# Nanobody substitutions against a Novosphingobium cystatin domain

A leucine on a loop of the target, a cystatin domain-containing protein from Novosphingobium, drew contacts from several side chains of the starting nanobody. Calculation, not experiment, supplied every structure and binding outcome here.

Target sequence: MKAGLAALIAGMLVASPTSAQPLAGGWSAGQTTNPEVREAARFAASQLGHHARLAHIDAASQQVVAGMNYRLTLRLTNRQRWEVTVWRQLDGTMKLNGKQRL

Starting nanobody: QVQLVESGGGPVEAGGSLRLSCAASGRTFSSRPLAWFRQAPGKEREFLSVLSWKTGRSSIADSVKGRFTMSRDPAKITVYLQMNGLKPEDTAVYYCAAIKRPSAGIPLNDKNVDDWGQGTQVTVSS

Backbone model:
Amino acid sequence: MKAGLAALIAGMLVASPTSAQPLAGGWSAGQTTNPEVREAARFAASQLGHHARLAHIDAASQQVVAGMNYRLTLRLTNRQRWEVTVWRQLDGTMKLNGKQRL
Amino acid sequence: QVQLVESGGGPVEAGGSLRLSCAASGRTFSSRPLAWFRQAPGKEREFLSVLSWKTGRSSIADSVKGRFTMSRDPAKITVYLQMNGLKPEDTAVYYCAAIKRPSAGIPLNDKNVDDWGQGTQVTVSS
Repeated sequence: MKAGLAALIAGMLVASPTSAQPLAGGWSAGQTTNPEVREAARFAASQLGHHARLAHIDAASQQVVAGMNYRLTLRLTNRQRWEVTVWRQLDGTMKLNGKQRL
Repeated sequence: QVQLVESGGGPVEAGGSLRLSCAASGRTFSSRPLAWFRQAPGKEREFLSVLSWKTGRSSIADSVKGRFTMSRDPAKITVYLQMNGLKPEDTAVYYCAAIKRPSAGIPLNDKNVDDWGQGTQVTVSS
């Protein structure tokens, strides 16, 4: 994505360079400060290993389903980075549907 | 099976509001999520929102987020779609639907529906 396009979407939270492209498949940018995004990130980190601890949420996107899918880029305190997909179901329970170490 | 009866549609001026109702009945209505879809002339059905009857939690499609909200009234066995800031492009037949029990986190479409209501027409004029 060119920098000018990212600027045109100010406040919409597409991550630079990272960016930002319109997200295919009904994904949209998520806010890393959103409490539900943070809850999903902590859940995903708890599933990544006995000593895995969340340090930062580097990027978030979300997709409306029966519930919500969150695709997150996480940084752990051990310096690992992961892309994870969390399904928050309508009953509030969460499932880790994907993980990939970056 | 779940029987679904929509009401509350009709003509409305642009910028206006409507609240659609969907009365649900049947022994198993509470075991499946309820959803709203719409179909504009010449277009495919579009998912709008889904609500868990048990928890009251809902999800709203991005296209109408901030304008439409979904809710329930357990005492009346009814779900609602509150539609604010209506635009001519919101003109459509609106359907209530009972969704198959979700087994995966995938986007919803008409293949996820067990039972449809008959639909209620919303017409937004300028």

Numbering runs sequentially along each chain, not by an antibody scheme. That leucine, the target's Leu90, lay against the binder's Pro33 in CDR1 and Val50, Ser52 and Arg57 in CDR2. The binder's CDR3 met the target's Gln63, Ala66, Asn69 and Trp87. Each step altered the running best, initially this starting design.

## Step 1: Ser52Glu, Thr55Val and Ile106Phe

The Ser52Glu, Thr55Val and Ile106Phe variant was a worse predicted binder than the running best and was dropped. Valine lacks threonine's hydroxyl, and position 55 lost its hydrogen bond to the target's Leu90 backbone and most of its contact with Asp91, a plausible cost. Glu52 still met Leu90, while CDR3 position 106 remained peripheral.

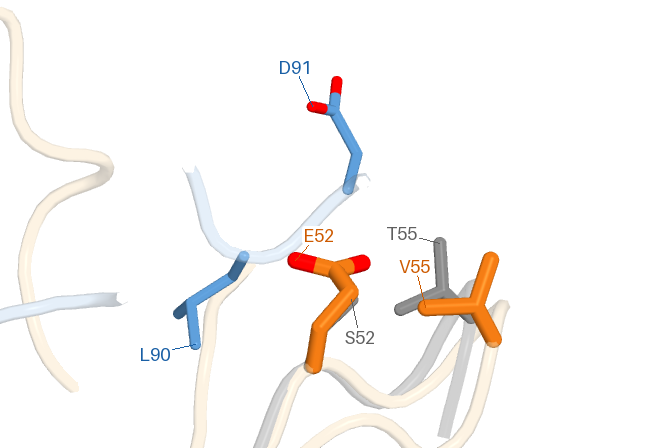
Thr55Val and Ser52Glu near target Leu90 and Asp91, with old side chains gray, new ones orange and target residues blue. Dashes in these pictures mark polar contacts in a single prediction; a bond that most other predictions lack is treated as absent in the text.

## Step 2: Ser58Asn and Ser59Asp

Ser58Asn with Ser59Asp seemed to diminish predicted affinity sharply, leaving no reliable model of the complex, and was discarded. In CDR2, Ser58 had only grazed the target's Leu90, but Ser59 had hydrogen-bonded to its Gly67 backbone. A charged carboxylate may suit that close approach poorly.

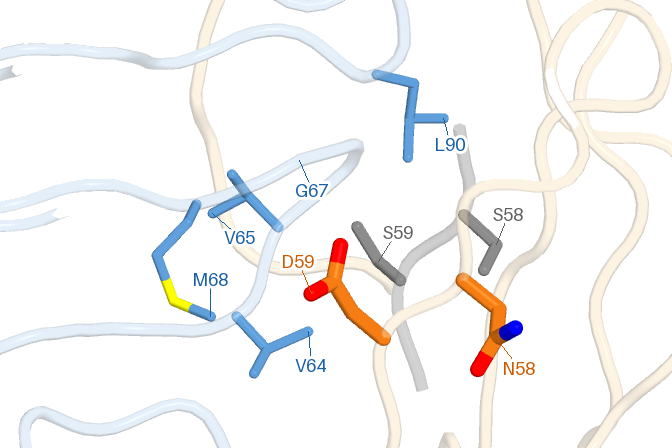
Ser59Asp and Ser58Asn with target Val64 through Met68 and Leu90.

## Step 3: Thr28Gly, Gly105Pro and Ile106His

The outcome of Thr28Gly, Gly105Pro and Ile106His was a predicted gain in binding, and all three were carried forward. Gly105 had made a backbone hydrogen bond to the target's Asn69; proline instead rested against Val65, Asn69 and Trp87. Its ring offers nonpolar surface and may stiffen CDR3. The binder's Ser59 also gained a hydrogen bond to the target's Val65 backbone. Positions 28 and 106 made little or no contact, making proline the likeliest contributor, though it was not isolated here.

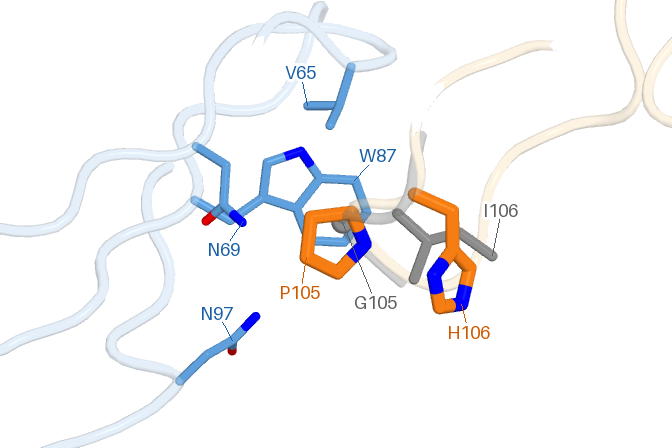
Gly105Pro and Ile106His with target Val65, Asn69, Trp87 and Asn97.

## Step 4: Ser58Glu and Pro102Thr

With Ser58Glu and Pro102Thr, the modelled interaction suffered, and neither was kept. Pro102 in CDR3 had touched the target's Ala66 and Trp87; threonine held only Trp87. Glu58 made no lasting contact, and Ser59 lost its bond to the target's Val65. The binder's Leu108 picked up contact with Val65, apparently too little to compensate.

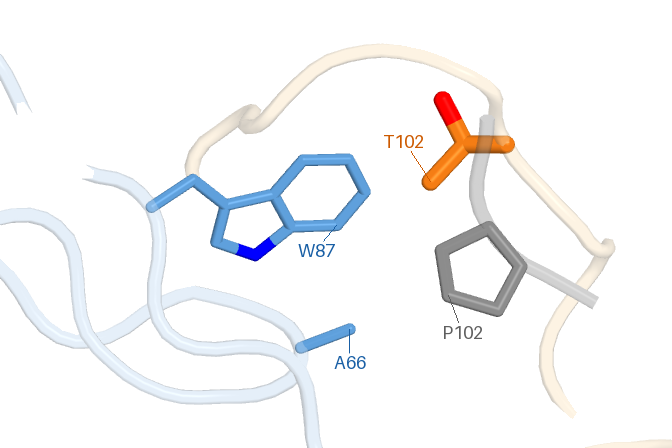
Pro102Thr beside target Ala66 and Trp87.

## Step 5: Ser52Tyr and Ser58Ala

Given Ser52Tyr and Ser58Ala, the binder was expected to bind far worse, so the running best stood. Tyr52 reached the target's Asp91 as well as Leu90, and the binder's Arg101 gained a salt bridge to Asp91. However, Ala58 drew away from the target and Ser59 lost its Val65 bond. The bulky ring may have shifted CDR2, but these contacts did not explain so large a loss.

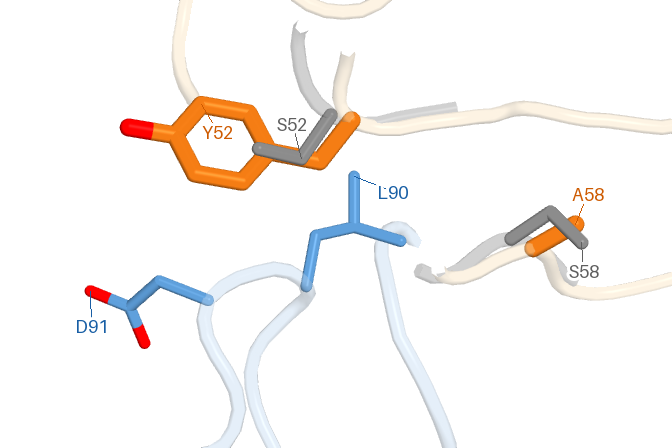
Ser52Tyr and Ser58Ala near target Leu90 and Asp91.

## Step 6: Pro105Asn

The Pro105Asn variant was a far worse predicted binder, with no dependable placement on the target, and was rejected. This lone substitution showed that position 105 mattered. A polar amide probably could not replace the ring's fit against the target's Val65, Asn69 and Trp87, or its restraint on the loop.

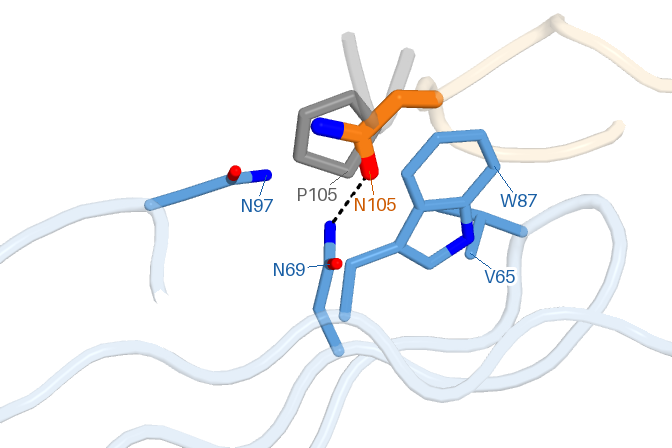
Pro105Asn with target Val65, Asn69, Trp87 and Asn97.

## Step 7: Thr55His and Pro105Met

Thr55His with Pro105Met seemed to cut predicted affinity severely and was dropped. No trustworthy complex emerged. The pair removed both the hydroxyl beside the target's Leu90 backbone and the ring against its Trp87. Methionine is nonpolar but long and flexible; either substitution could have been responsible.

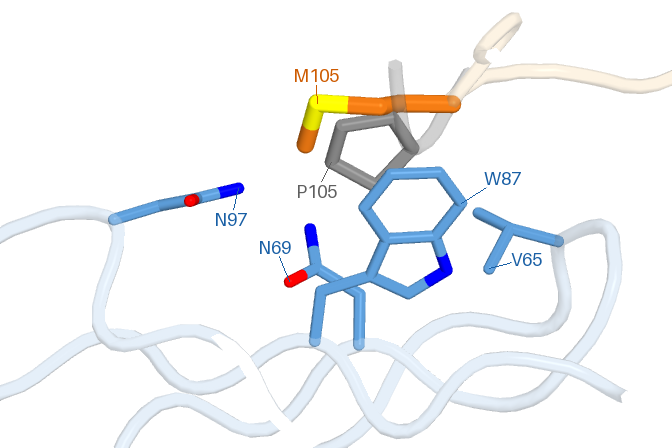
Pro105Met, laid onto the earlier design's pose, with target Val65, Asn69, Trp87 and Asn97.

## Step 8: Arg57Pro, Ser103Glu and Ala104Ser

Arg57Pro, Ser103Glu and Ala104Ser brought a large predicted loss of binding and an unresolved pose, and were discarded. Arg57 no longer made its initial salt bridge to the target's Glu36, but had lain along Leu90 and Gly92 despite the like charge of nearby Arg88. Proline would remove that reach and could distort CDR2. Positions 103 and 104 had merely brushed the target's Trp87.

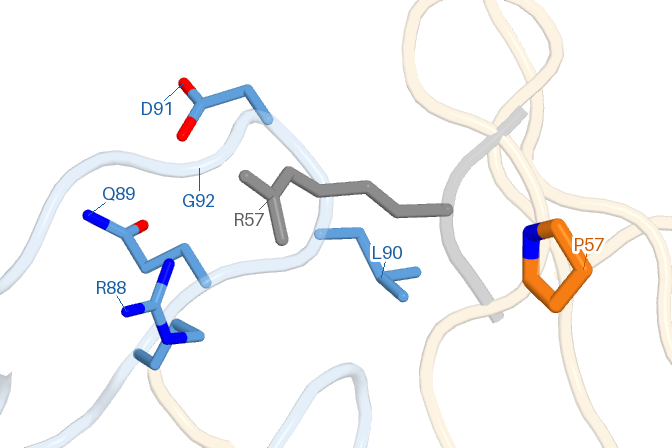
Arg57Pro, laid onto the earlier design's pose, with target Arg88 through Gly92.

## Step 9: Ser103Asp and Ala104Arg

With Ser103Asp and Ala104Arg, the predicted interaction benefited, and the pair entered the running best. Both CDR3 positions only skimmed the target's Trp87 before and after, so direct contacts did not explain the gain. An effect on loop shape was possible.

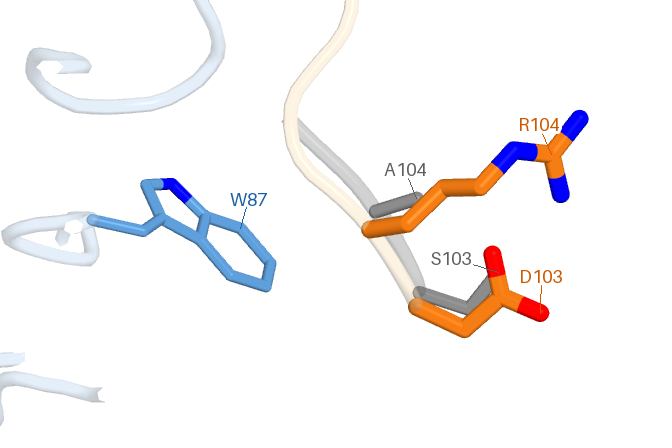
Ser103Asp and Ala104Arg near target Trp87.

## Step 10: Ser30Arg, Ser58Ala and Lys100Glu

Given Ser30Arg, Ser58Ala and Lys100Glu, the binder was expected to bind much as before, and none was kept. Positions 30 in CDR1 and 100 in CDR3 stayed clear of the target, and Ala58 grazed its Leu90 as serine had. Tolerance of alanine here pointed toward Tyr52 as the problem in step 5, although the background differed.

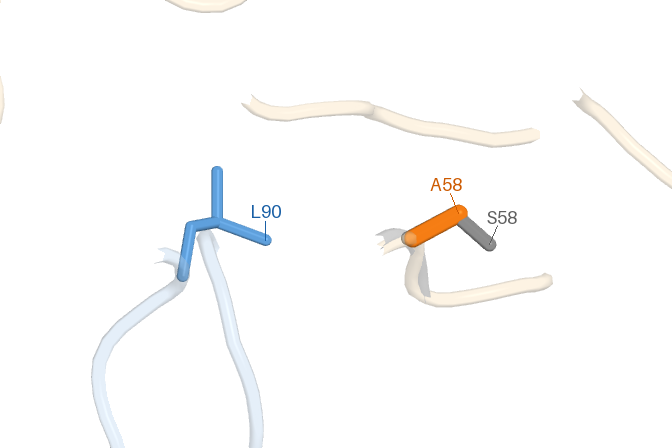
Ser58Ala near target Leu90.

## Step 11: Pro33Leu

The Pro33Leu variant was a better predicted binder and became the running best. Both the old and new CDR1 side chains pressed against the target's Leu90. Leucine, with its longer, branched hydrocarbon, probably enclosed that residue more snugly, and the credit belonged to this substitution alone.

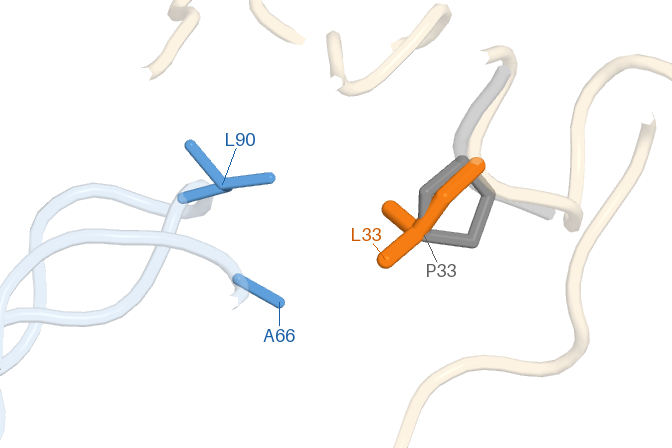
Pro33Leu with target Ala66 and Leu90.

## Step 12: Thr55Leu, Arg57Asn and Ser59Trp

Thr55Leu, Arg57Asn and Ser59Trp seemed to weaken predicted affinity greatly, gave no credible pose and were rejected. Together they removed the hydroxyls at two positions bonded to the target's backbone and shortened the side chain lying along its Leu90 and Gly92. Tryptophan was probably too large where serine had nestled against the target's Gly67.

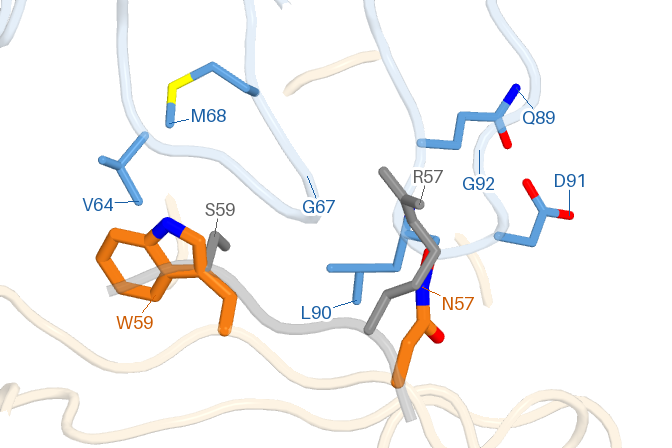
Ser59Trp and Arg57Asn with target Val64, Gly67, Met68 and Gln89 through Gly92.

## Step 13: Leu108Ile

The outcome of Leu108Ile was no real change in predicted binding, and leucine stayed. Both isomers contacted the target's Ala66, suggesting that this CDR3 position was indifferent to where the side chain branched.

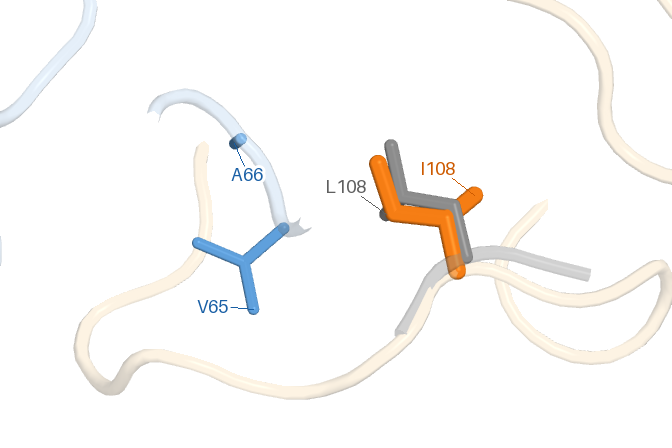
Leu108Ile beside target Val65 and Ala66.

## Step 14: Leu51Gln and Arg104Asn

With Leu51Gln and Arg104Asn, the modelled interaction was essentially unaffected, and the pair was not adopted. Position 51 in CDR2 stayed at the fringe of the target's Leu90, and 104 at the fringe of its Trp87. The gain in step 9 therefore seemed not to require arginine's charge.

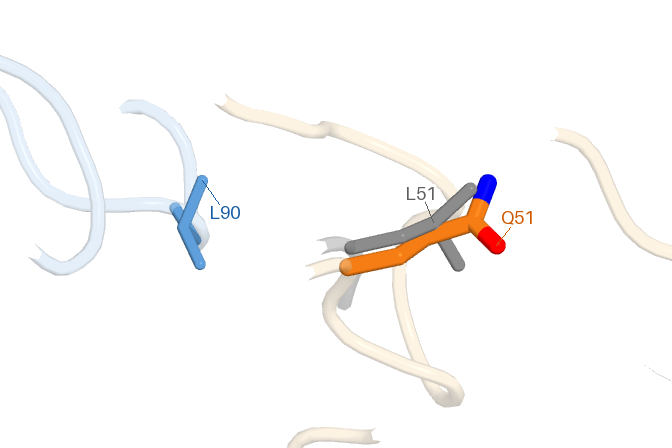
Leu51Gln near target Leu90.

## Step 15: Lys54Arg

Given Lys54Arg, the binder was expected to bind about as well, and lysine was retained. The swap preserved a positive charge at a CDR2 position where neither residue held a steady target contact.

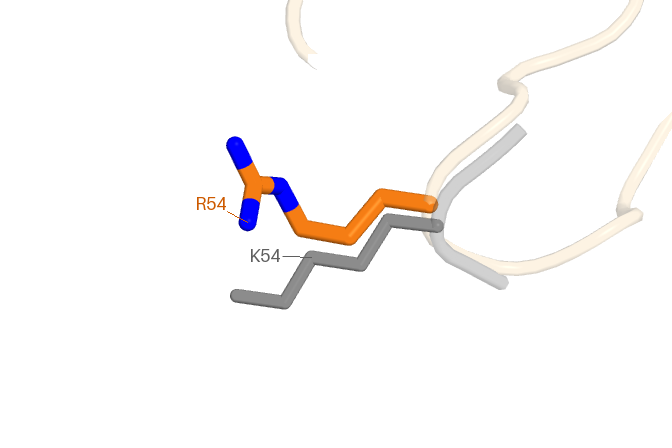
Lys54Arg, with no target residue close enough to be drawn.

## Step 16: Arg57Val and Pro107Gly

The Arg57Val and Pro107Gly variant was a far worse predicted binder, could not be placed reliably and was dropped. Valine lacks arginine's reach along the target's Leu90 and Gly92, while glycine removed the ring against its Gln63 and may have loosened CDR3. Their effects could not be separated.

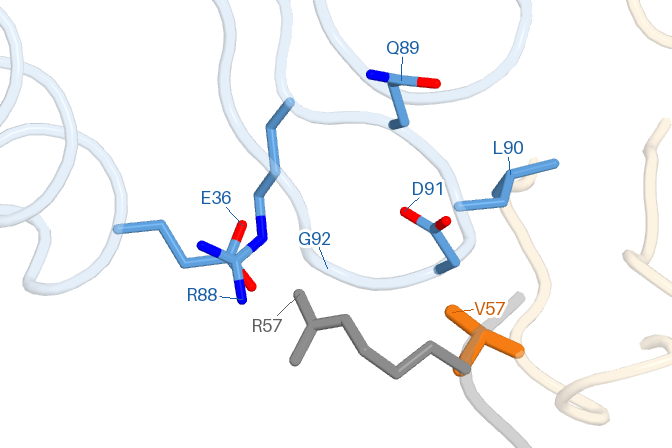
Arg57Val with target Glu36 and Arg88 through Gly92.

## Step 17: Val50Ile, Ser59Ile and Pro105Phe

Val50Ile, Ser59Ile and Pro105Phe seemed to reduce predicted affinity drastically, left the pose uncertain and were discarded. Each added bulk at an established contact with the target: Val50 at Leu90, Ser59 at Val65 and Gly67, and Pro105 at Trp87. Crowding and the loss of serine's hydroxyl were both plausible causes.

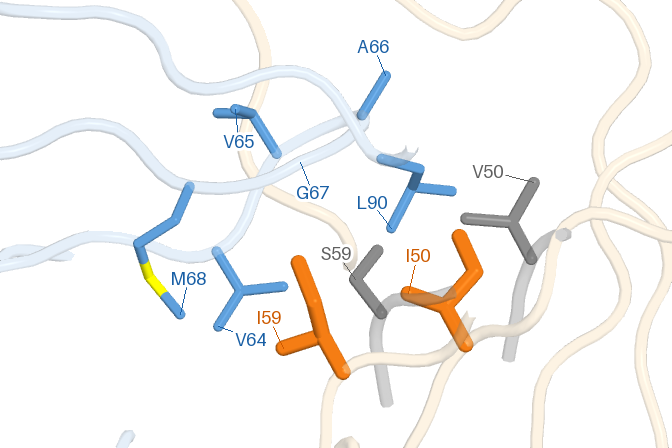
Ser59Ile and Val50Ile with target Val64 through Met68 and Leu90.

## The resulting design

The overall best came from step 11 and carried Thr28Gly, Pro33Leu, Ser103Asp, Ala104Arg, Gly105Pro and Ile106His. It was predicted to bind far better than the start, with a confidently modelled interface.

Final nanobody: QVQLVESGGGPVEAGGSLRLSCAASGRGFSSRLLAWFRQAPGKEREFLSVLSWKTGRSSIADSVKGRFTMSRDPAKITVYLQMNGLKPEDTAVYYCAAIKRPDRPHPLNDKNVDDWGQGTQVTVSS

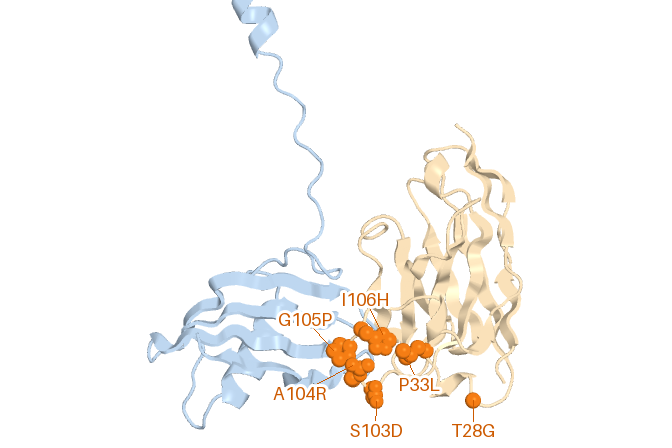
The whole final complex, with the target pale blue, the binder pale orange and side chains that differ from the start as orange spheres.

## What this target wants

The predictions favored close nonpolar packing around the target's Leu90, with leucine at binder position 33 alongside Val50, a small Ser52 and the long Arg57. They also favored compact hydroxyl residues facing the target's backbone: Thr55 at Leu90, and Ser59 at Val65 and Gly67. The framework's Asp62 kept a hydrogen bond to the target's Ser28, but was never varied.

In CDR3, they favored proline at 105 against the target's Val65, Asn69 and Trp87, at 102 against Ala66 and Trp87, and at 107 against Gln63, with leucine or isoleucine at 108 against Ala66. Asp103 and Arg104 helped as a pair, for reasons that remained unclear.

The changes to avoid were replacing those prolines, enlarging Ser52 or Ser59, removing Thr55's hydroxyl and shortening Arg57. Every such variant lost predicted binding, though only Pro105 was tested alone. The substitutions tried together at 30 and 100, or at 51, and the single one at 54, offered no predicted gain.